Point mutants of a nanobody designed against an outer membrane lipoprotein-sorting protein

The target was an outer membrane lipoprotein-sorting protein from Gammaproteobacteria.

Target sequence: MFVPSVLAEPSVEQRLKQADSYRQEAGSIKAEVGVNQFVQGSLKATQLYDVYTKPGKGSLVVFKSAAEAGQKMLMQDDNYWLFMPKSRRPIRITPMQKLLGDASVGDISSLSWSESYRAEVKQPKLQVNGEDALELLLEAKSKGASYHKIELVLSASDSFPLAANLYLQSGKLAKTAQFSRGVMNNHPAVISMKLLDGIQQKNETIIEFKGSRTIDIDDKLFNPSYLVRNNLENI

Starting nanobody (VHH) binder, numbered sequentially along the chain: EVQLVESGGGLVQPGGSLTLSCAASGFTGTIERMAWYRQAPGKKRELVAYILIIGVAAYMKSVKGRFTISRDNAKNSVYLQMNSLRAEDTAVYYCAADDGLTKTTYWGQGTLVTVSS

Predicted complex (target, then binder):
């Protein structure tokens, strides 16, 4: 009796696409993101960001905290740019460009695992907090991916991301992540990520995905020349 | 030099409990993953449980609800609390630790657990 294709587990590709769905929303989105840095259990700093994402155009991070007001970061394909308010030249950066604590711009920019990584099953049958889970090994397709390799733990039932080890091209552990379940716009979503630096074990960073909404976003907001010349205070 | 020192193995009756300990020393980088593996005679070494530096623990299904892994990051130590032991848990248990810098896995010498009447 053969039951594999009718009752088969989702493919690795299907699992990554499903995992992405908890970290991405359809359409043109403005999201509000907070990043909290903890040192030895005490809150040290909080930074606020608006993240604009338009399918086919990219992601734009706008710094909302007063000390960094006017700063912007554009992620477009494999091209990453920092815009400083007093500079007429954007600065090339990587997805590892730091925001606060252990958070990098790539961590809040709605980047897709299914588009950026090839994956294979590393551990097919695990239990995590009493929940059936599996571990995938993700390997970057290109140098533009945020991390070279990811050991990603997913819920077996719905492919929700539970935890990740995030590796640089050198093979060095950049950080580890723990993902929290919640609801965003009436859909299951990652509502926070806890990050721990692989070197400074007592310092935690918590990314909170505070809310999002669909908006109409002009394509010019993803144009480096426009961003250099224009203040985004009224968008 | 890197060293993993295991302890806590022994003979126990079915339904009994043991706690395994492993202390890691000599690492120059972060120990990103600590794990317990086991190898029964004539079988492949298999993962039992691992725990990430952030505290997330994962287990094989066969030990669900019976075994608990924990780690003390300040001491670079990992523990395996084994409850409700069964004859099929008889094996040599190995501590393993992954160097976050080189992605190299280091192994302890193993500690024997025998579950027998």
């Amino acid at each position: 009796m053969f039951v594999p294709s009718v009752l088969a587990e989702p493919s690795v590709e299907q699992r990554l696409k499903q995992a992405d769905s908890y970290r991405q929303e359809a359409g043109s989105i403005k999201a509000e993101v907070g990043v909290n840095q903890f040192v030895q259990g005490s809150l040290k700093a909080t930074q606020l960001y608006d993240v604009y994402t338009k399918p086919g155009k990219g992601s734009l991070v706008v710094f909302k905290s007063a000390a960094e007001a006017g700063q912007k970061m554009l992620m477009q394909d494999d091209n990453y740019w920092l815009f400083m308010p007093k500079s007429r030249r954007p600065i090339r950066i990587t997805p590892m460009q730091k925001l606060l604590g252990d958070a990098s711009v790539g961590d809040i920019s709605s980047l897709s695992w299914s588009e950026s990584y090839r994956a294979e099953v590393k551990q097919p049958k695990l239990q995590v907090n009493g929940e059936d889970a599996l571990e995938l090994l993700l390997e970057a397709k290109s140098k533009g991916a945020s991390y070279h390799k990811i050991e990603l733990v997913l819920s077996a039932s719905d492919s929700f991301p539970l935890a990740a080890n995030l590796y640089l091209q050198s093979g060095k552990l950049a950080k580890t992540a723990q993902f929290s379940r919640g609801v965003m716009n009436n859909h299951p979503a990652v509502i926070s990520m806890k990050l721990l630096d692989g070197i400074q074990q007592k310092n935690e960073t918590i990314i909170e995905f505070k809310g999002s909404r669909t908006i109409d976003i002009d394509d010019k907001l993803f144009n480096p020349s426009y961003l250099v010349r224009n203040n985004l205070e009224n968008i | 030099e890197v060293q993993l020192v295991e302890s806590g193995g022994g003979l126990v009756q079915p339904g009994g409990s043991l706690t395994l300990s492993c202390a890691a020393s000599g690492f120059t980088g972060t120990i990103e993953r600590m794990a317990w593996y086991r190898q029964a005679p004539g079988k492949k070494r298999e993962l039992v449980a691992y725990i990430l530096i952030i505290g997330v623990a994962a287990y094989m299904k066969s030990v669900k609800g019976r075994f608990t892994i924990s780690r003390d990051n300040a001491k670079n130590s990992v523990y395996l609390q084994m409850n409700s032991l069964r004859a099929e848990d008889t094996a040599v248990y190995y501590c393993a630790a992954d160097d976050g810098l080189t992605k190299t896995t280091y192994w302890g010498q193993g500690t024997l657990v025998t579950v027998s009447s």

All structures and effects on binding described here were predicted computationally, and none was measured.

(1) Y50K replaced a CDR2 tyrosine of the binder that lay against target L126 and hydrogen-bonded to target E135. The mutant was predicted to bind far more loosely than the starting design and was not kept. It could not be placed reliably on the target, so its contacts were unknown. Although lysine could in principle pair with E135, its flexible, charged side chain was probably a poor substitute for a ring that covered the leucine while presenting a hydroxyl to the glutamate.

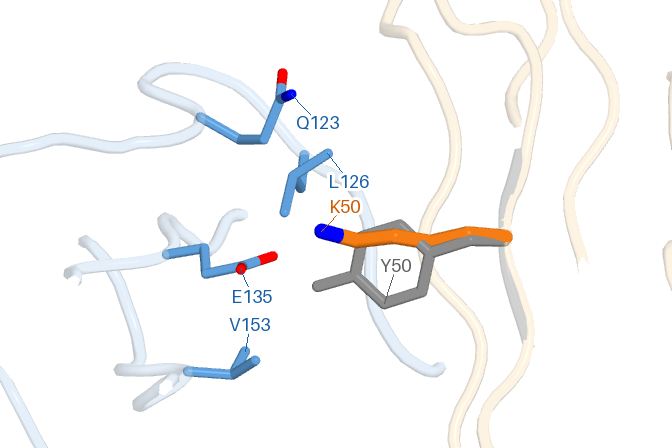
Y50K laid onto the earlier design's pose, with the old side chain in gray, the new one in orange and target Q123, L126, E135 and V153 in blue. Only one of the repeated predictions is pictured each time, with dashes for its possible hydrogen bonds; the description keeps to bonds found in a majority of the models.

(2) G100F altered a CDR3 glycine whose backbone hydrogen-bonded to that of L173, in a target loop. Computed binding was far weaker, and the glycine was retained. No dependable model of the complex emerged. Glycine permits close approach and unusual backbone angles, and a bulky phenylalanine may have prevented the two main chains from pairing.

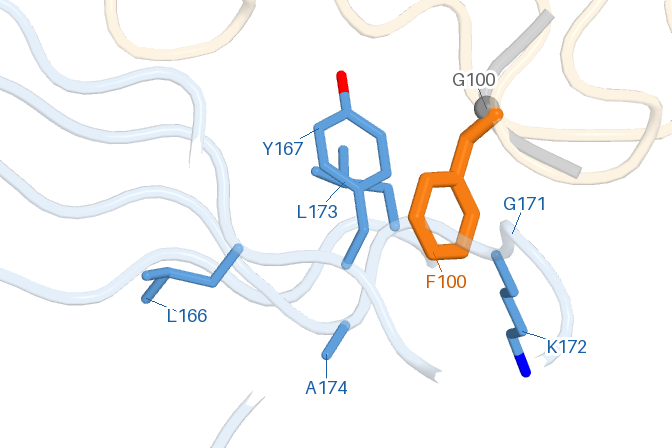
G100F superimposed on the earlier pose, near target Y167, G171, K172 and L173.

(3) V56Q exchanged a CDR2 valine that rested on target strand residues A163 and Q178. The modelled complex was far looser than that of the starting design, which remained the best design so far. The mutant's binding mode was unresolved. A short nonpolar side chain suits the methyl group of A163, whereas glutamine probably brought excess length and an amide that was costly to bury.

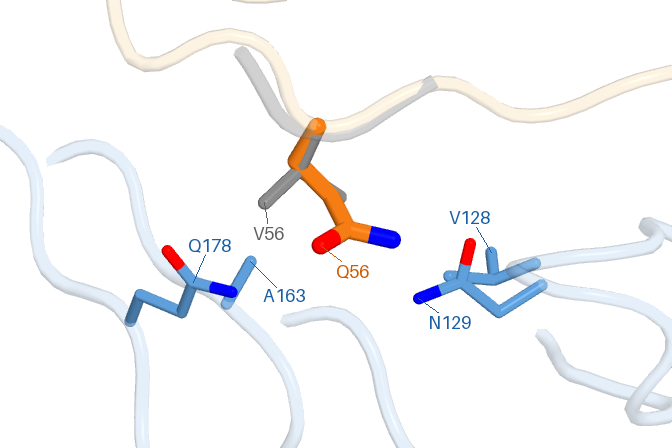
V56Q laid onto the earlier pose, with target V128, N129, A163 and Q178.

(4) K103G removed a CDR3 lysine that formed a salt bridge with target E151 and leaned on target Y167, but also sat near the positive charge of target K122. With this mutation the predicted affinity climbed, and K103G was carried forward. The glycine only grazed target G171, while binder K64 gained a hydrogen bond to target Q127. Relief of charge repulsion or crowding, or greater backbone freedom, may have outweighed the lost salt bridge.

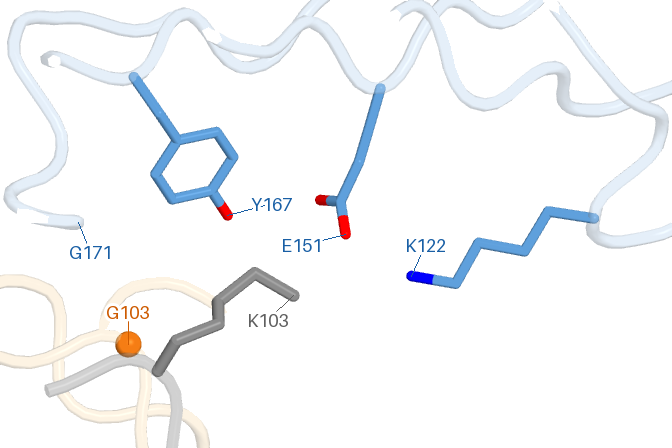
K103G beside target K122, E151, Y167 and G171.

(5) G103Y placed a tyrosine at the same binder position, where glycine made only marginal contact with target G171. Predicted binding moved sharply downward from the best design so far, and G103 stayed. The tyrosine's contacts could not be assigned with confidence. Since both lysine and tyrosine ranked below glycine, this part of CDR3 appeared to favor minimal bulk or a flexible backbone.

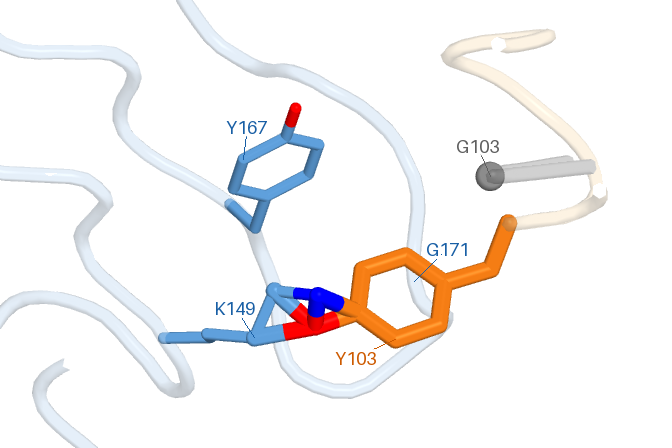
G103Y with target K149, Y167 and G171.

(6) A58E changed a CDR2 alanine that touched target L126. This mutant was expected to bind far more weakly than the best design so far and was set aside. Its orientation on the target was uncertain. Binder A58 and Y50 shared the same leucine, and a larger, charged side chain probably fitted badly into that small hydrophobic cluster.

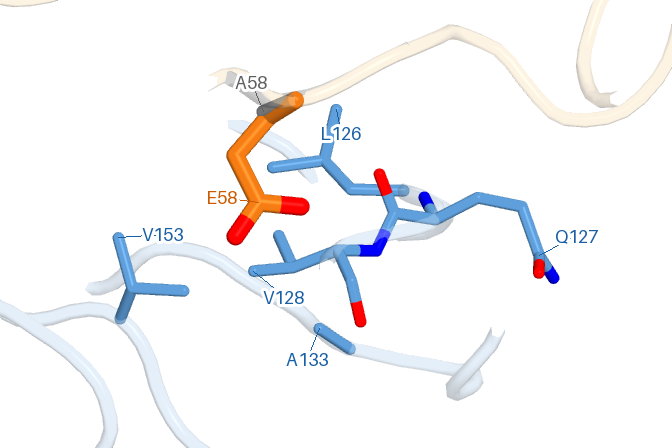
A58E overlaid on the earlier pose, near target L126, Q127, V128, A133 and V153.

(7) Y59F removed the hydroxyl from a CDR2 tyrosine whose main chain hydrogen-bonded to that of Q127, on a target strand. The binder was predicted to be looser than the best design so far, so tyrosine was kept. F59 preserved the backbone hydrogen bond, and the contacts therefore did not explain the decline.

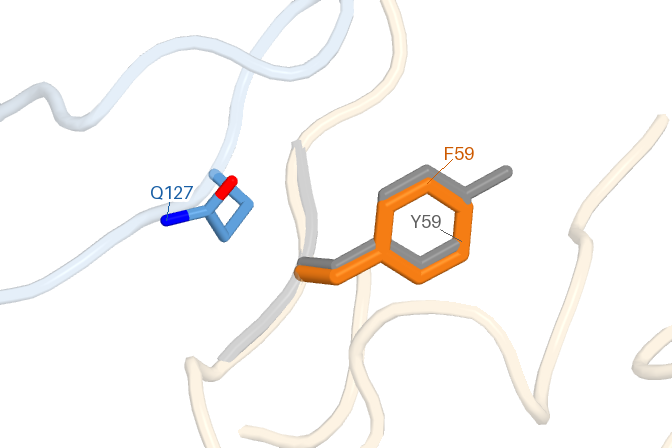
Y59F next to target Q127.

(8) I53F replaced a CDR2 isoleucine that had contacted target T176 and L196 in the starting model but lay against target loop residues G198 and Q201 in the K103G model. The computation gave far weaker binding, and the mutation was dropped. No trustworthy arrangement of the two proteins was obtained. As both side chains are hydrophobic, the size and rigidity of the ring were the more likely problem.

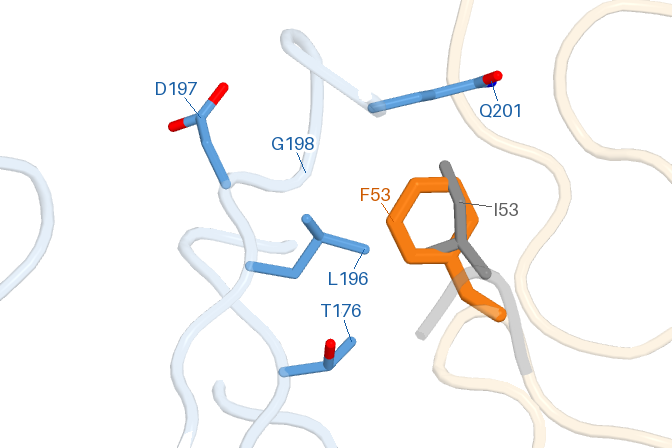
I53F among target T176, L196, D197, G198 and Q201.

(9) V56Y returned to the binder valine that contacted target A163 and Q178. The complex bearing this mutation was predicted to be far looser than that of the best design so far, and valine was again retained. The tyrosine could not be located reliably at the interface. Together with V56Q, the result suggested a site suited to a compact nonpolar group, with little tolerance for longer side chains, whether amide or aromatic.

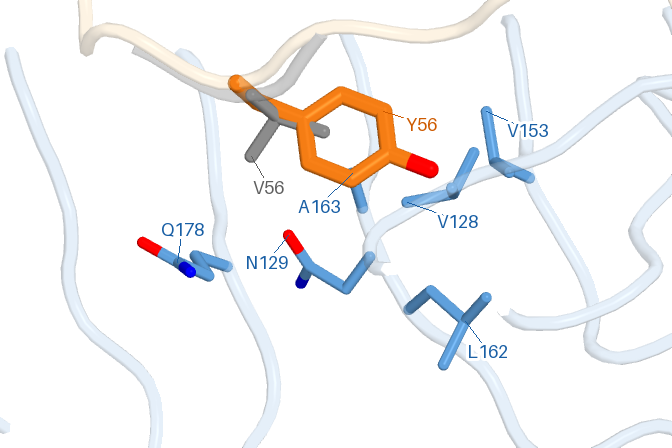
V56Y laid onto the earlier pose, with target V128, V153, A163 and Q178.

(10) I54N altered a CDR2 isoleucine that spanned target strand residues T176, A177, K194 and L196. With asparagine there, the modelled affinity fell steeply, and the mutation was not adopted. The mutant had no well-defined binding mode. Asparagine is not much smaller than isoleucine but is strongly polar, so the loss of hydrophobic packing across these strands was the probable cause.

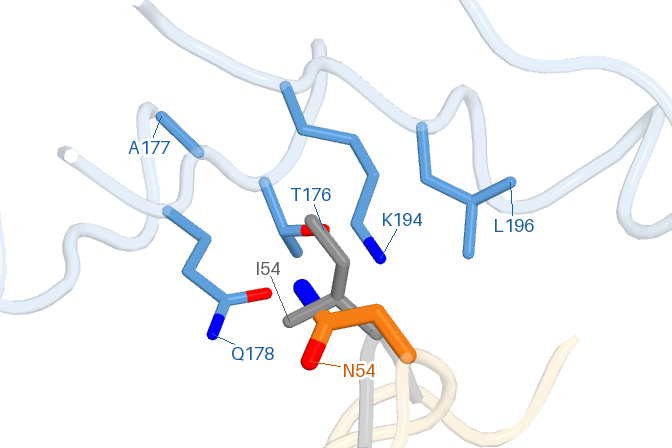
I54N superimposed on the earlier pose, with target T176, A177, Q178, K194 and L196.

(11) L101P exchanged a CDR3 leucine that lay along target K172. The predicted effect on binding was strongly downward, and leucine stayed. The modelled complex was too uncertain for its contacts to be read. Proline restricts the backbone and lacks an amide hydrogen, so it may have distorted the loop just where the adjacent binder residue, G100, paired with target L173.

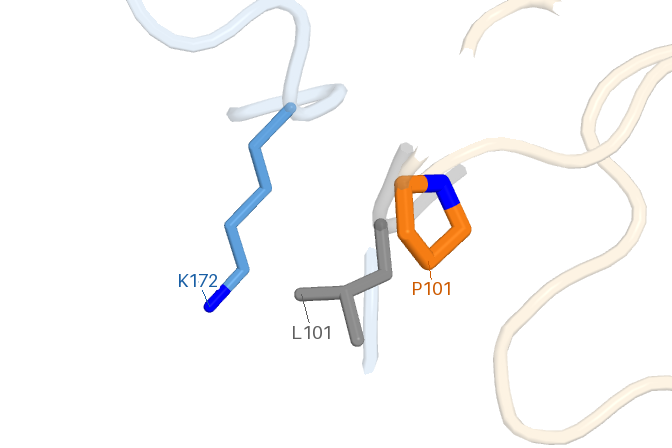
L101P beside target K172.

(12) I53L replaced the binder isoleucine that touched target G198 and Q201 with its isomer. Binding was expected to be far stronger than that of the best design so far, and I53L was carried forward with K103G. The leucine rested on target strand residue T176 instead of the loop. Moving the branch point one carbon away from the backbone may have improved the fit without the bulk of phenylalanine, although the changed contacts alone did not account for so large a gain.

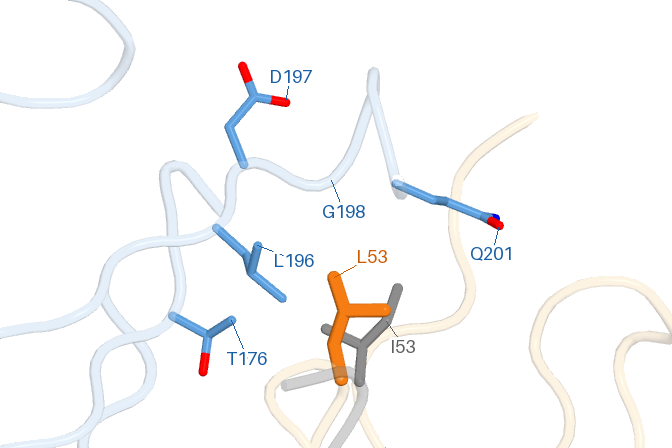
I53L among target T176, L196, D197, G198 and Q201.

(13) A58Y put an aromatic residue in place of the binder alanine adjoining target L126. The mutant was predicted to bind far more loosely than the best design so far and was discarded. It yielded no credible bound structure. Because neutral tyrosine, like charged glutamate, caused a large loss, limited space at position 58 was the simplest common explanation.

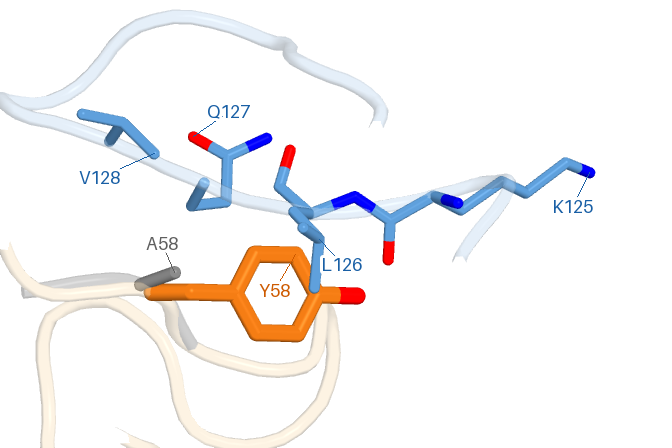
A58Y overlaid on the earlier pose, with target K125, L126, Q127 and V128.

(14) E32A shortened a CDR1 glutamate that hydrogen-bonded to target N165 and Y167 and touched target L173, but lay close to the negatively charged target E151. Computed binding was tighter, and E32A joined I53L and K103G. The alanine hydrogen-bonded to N165 through its backbone and nestled against Y167 and L173. Removing the repulsion from E151 probably outweighed the lost side-chain hydrogen bonds, even though another acidic binder residue, D98, now lay near E151.

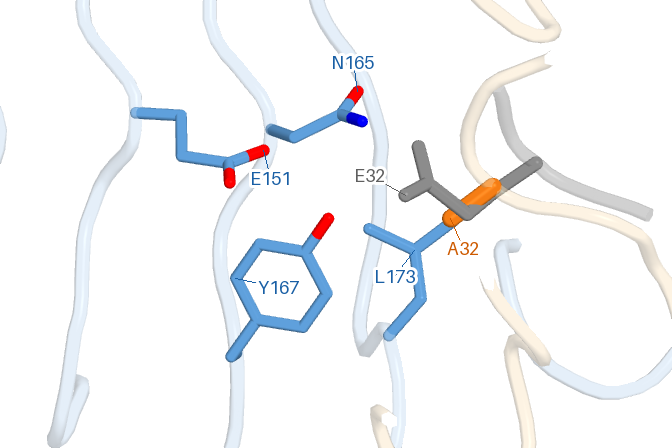
E32A with target E151, N165, Y167 and L173.

(15) T102L changed a CDR3 threonine that only brushed target S170 and G171. The resulting complex was predicted to be about as tight as that of the best design so far, and the mutation was not carried forward. The leucine contacted target K149, E151 and Y167 and formed a main-chain hydrogen bond with G171, which binder L101 now also touched. However, binder A32 lost its packing against target Y167 and L173, as did binder Y50 against target E135, so the gains and losses may have cancelled.

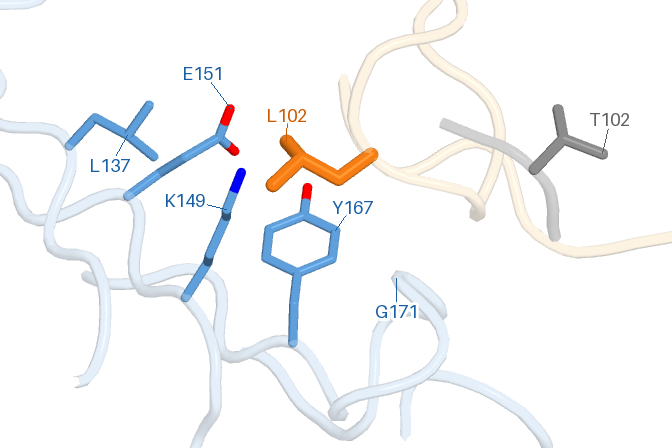
T102L with the old binder laid onto the new pose, near target L137, K149, E151, Y167 and G171.

(16) A32N replaced the binder alanine that contacted target Y167 and L173 and hydrogen-bonded through its backbone to target N165. Predicted affinity was essentially preserved, and alanine was kept. The asparagine hydrogen-bonded to N165 and Y167 and touched L173, much as the original glutamate had. Elsewhere, binder L53 reached target Q201, binder D98 was no longer near target E151, and binder G103 lost a backbone hydrogen bond that it had by then formed with target G171. The parity of alanine and asparagine suggested that removing the negative charge mattered more than the hydrogen-bonding pattern.

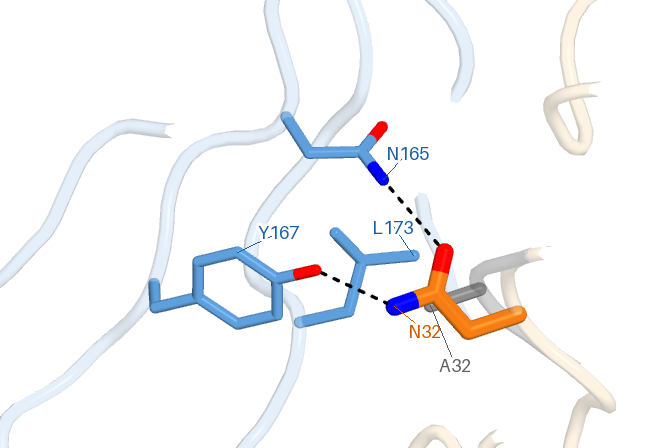
A32N beside target N165, Y167 and L173.

(17) R33E reversed the charge of a CDR1 arginine that formed salt bridges with target E135 and E151 while lying near target K122. Predicted binding moved downward, and arginine was retained. The glutamate lost the salt bridges and faced the like charge of E151, and binder A32 lost its backbone hydrogen bond to target N165. At this position the target's acidic residues apparently mattered more than its nearby lysine.

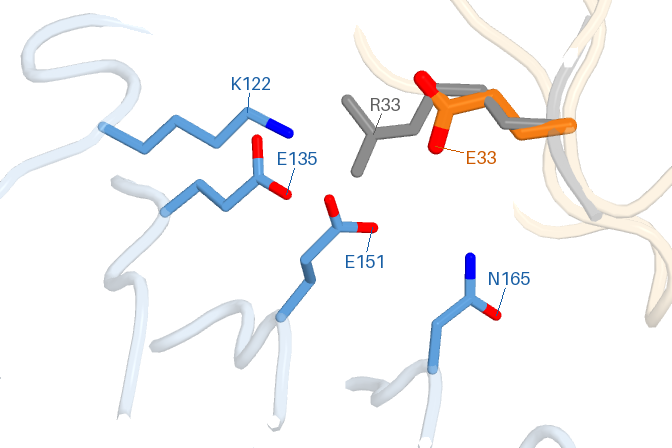
R33E with target K122, E135, E151 and N165.

The best design overall was E32A/I53L/K103G, which had a confidently modelled interface and was predicted to bind far more tightly than the starting design.

Final sequence: EVQLVESGGGLVQPGGSLTLSCAASGFTGTIARMAWYRQAPGKKRELVAYILLIGVAAYMKSVKGRFTISRDNAKNSVYLQMNSLRAEDTAVYYCAADDGLTGTTYWGQGTLVTVSS

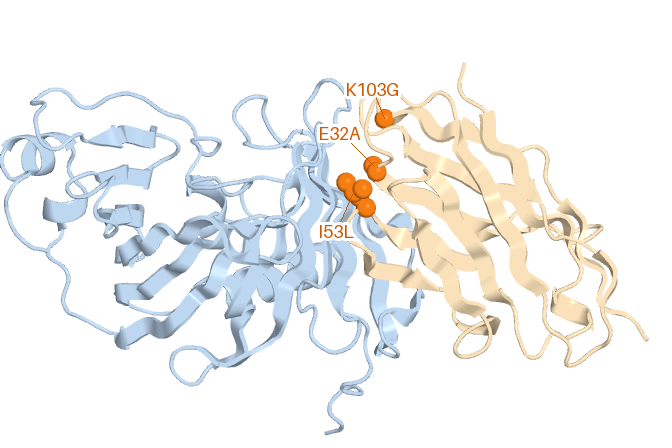
The whole final complex, with the target in pale blue, the binder in pale orange and the side chains changed by E32A/I53L/K103G as orange spheres.

Taken together, the predictions favored a binder whose CDR2 fitted closely against the target's strands through largely nonpolar side chains. This meant tyrosine at binder position 50 for target L126 and E135, leucine at 53 for T176, isoleucine at 54 for the surface around T176 and L196, valine at 56 for A163 and Q178, and alanine at 58 for L126. Lysine at 50, a polar amide at 54 and larger side chains at 53, 56 or 58 were all strongly disfavored. Binder position 59 paired with the backbone of target Q127, and tyrosine was preferred there to phenylalanine.

Around target E151, the predictions favored arginine at binder position 33 and a small neutral residue, alanine or asparagine, at 32, with glutamate best avoided at both. In CDR3 they favored glycines at 100 and 103, whose backbones paired with target L173 and G171 in the final model, and disfavored bulky residues there or proline at 101. Leucine at 102 added local contacts without a net predicted benefit. Binder T30, L47, K61 and K64 also contributed contacts, chiefly with target G198, Q123, D132 and Q127 respectively, but their side-chain preferences were not tested.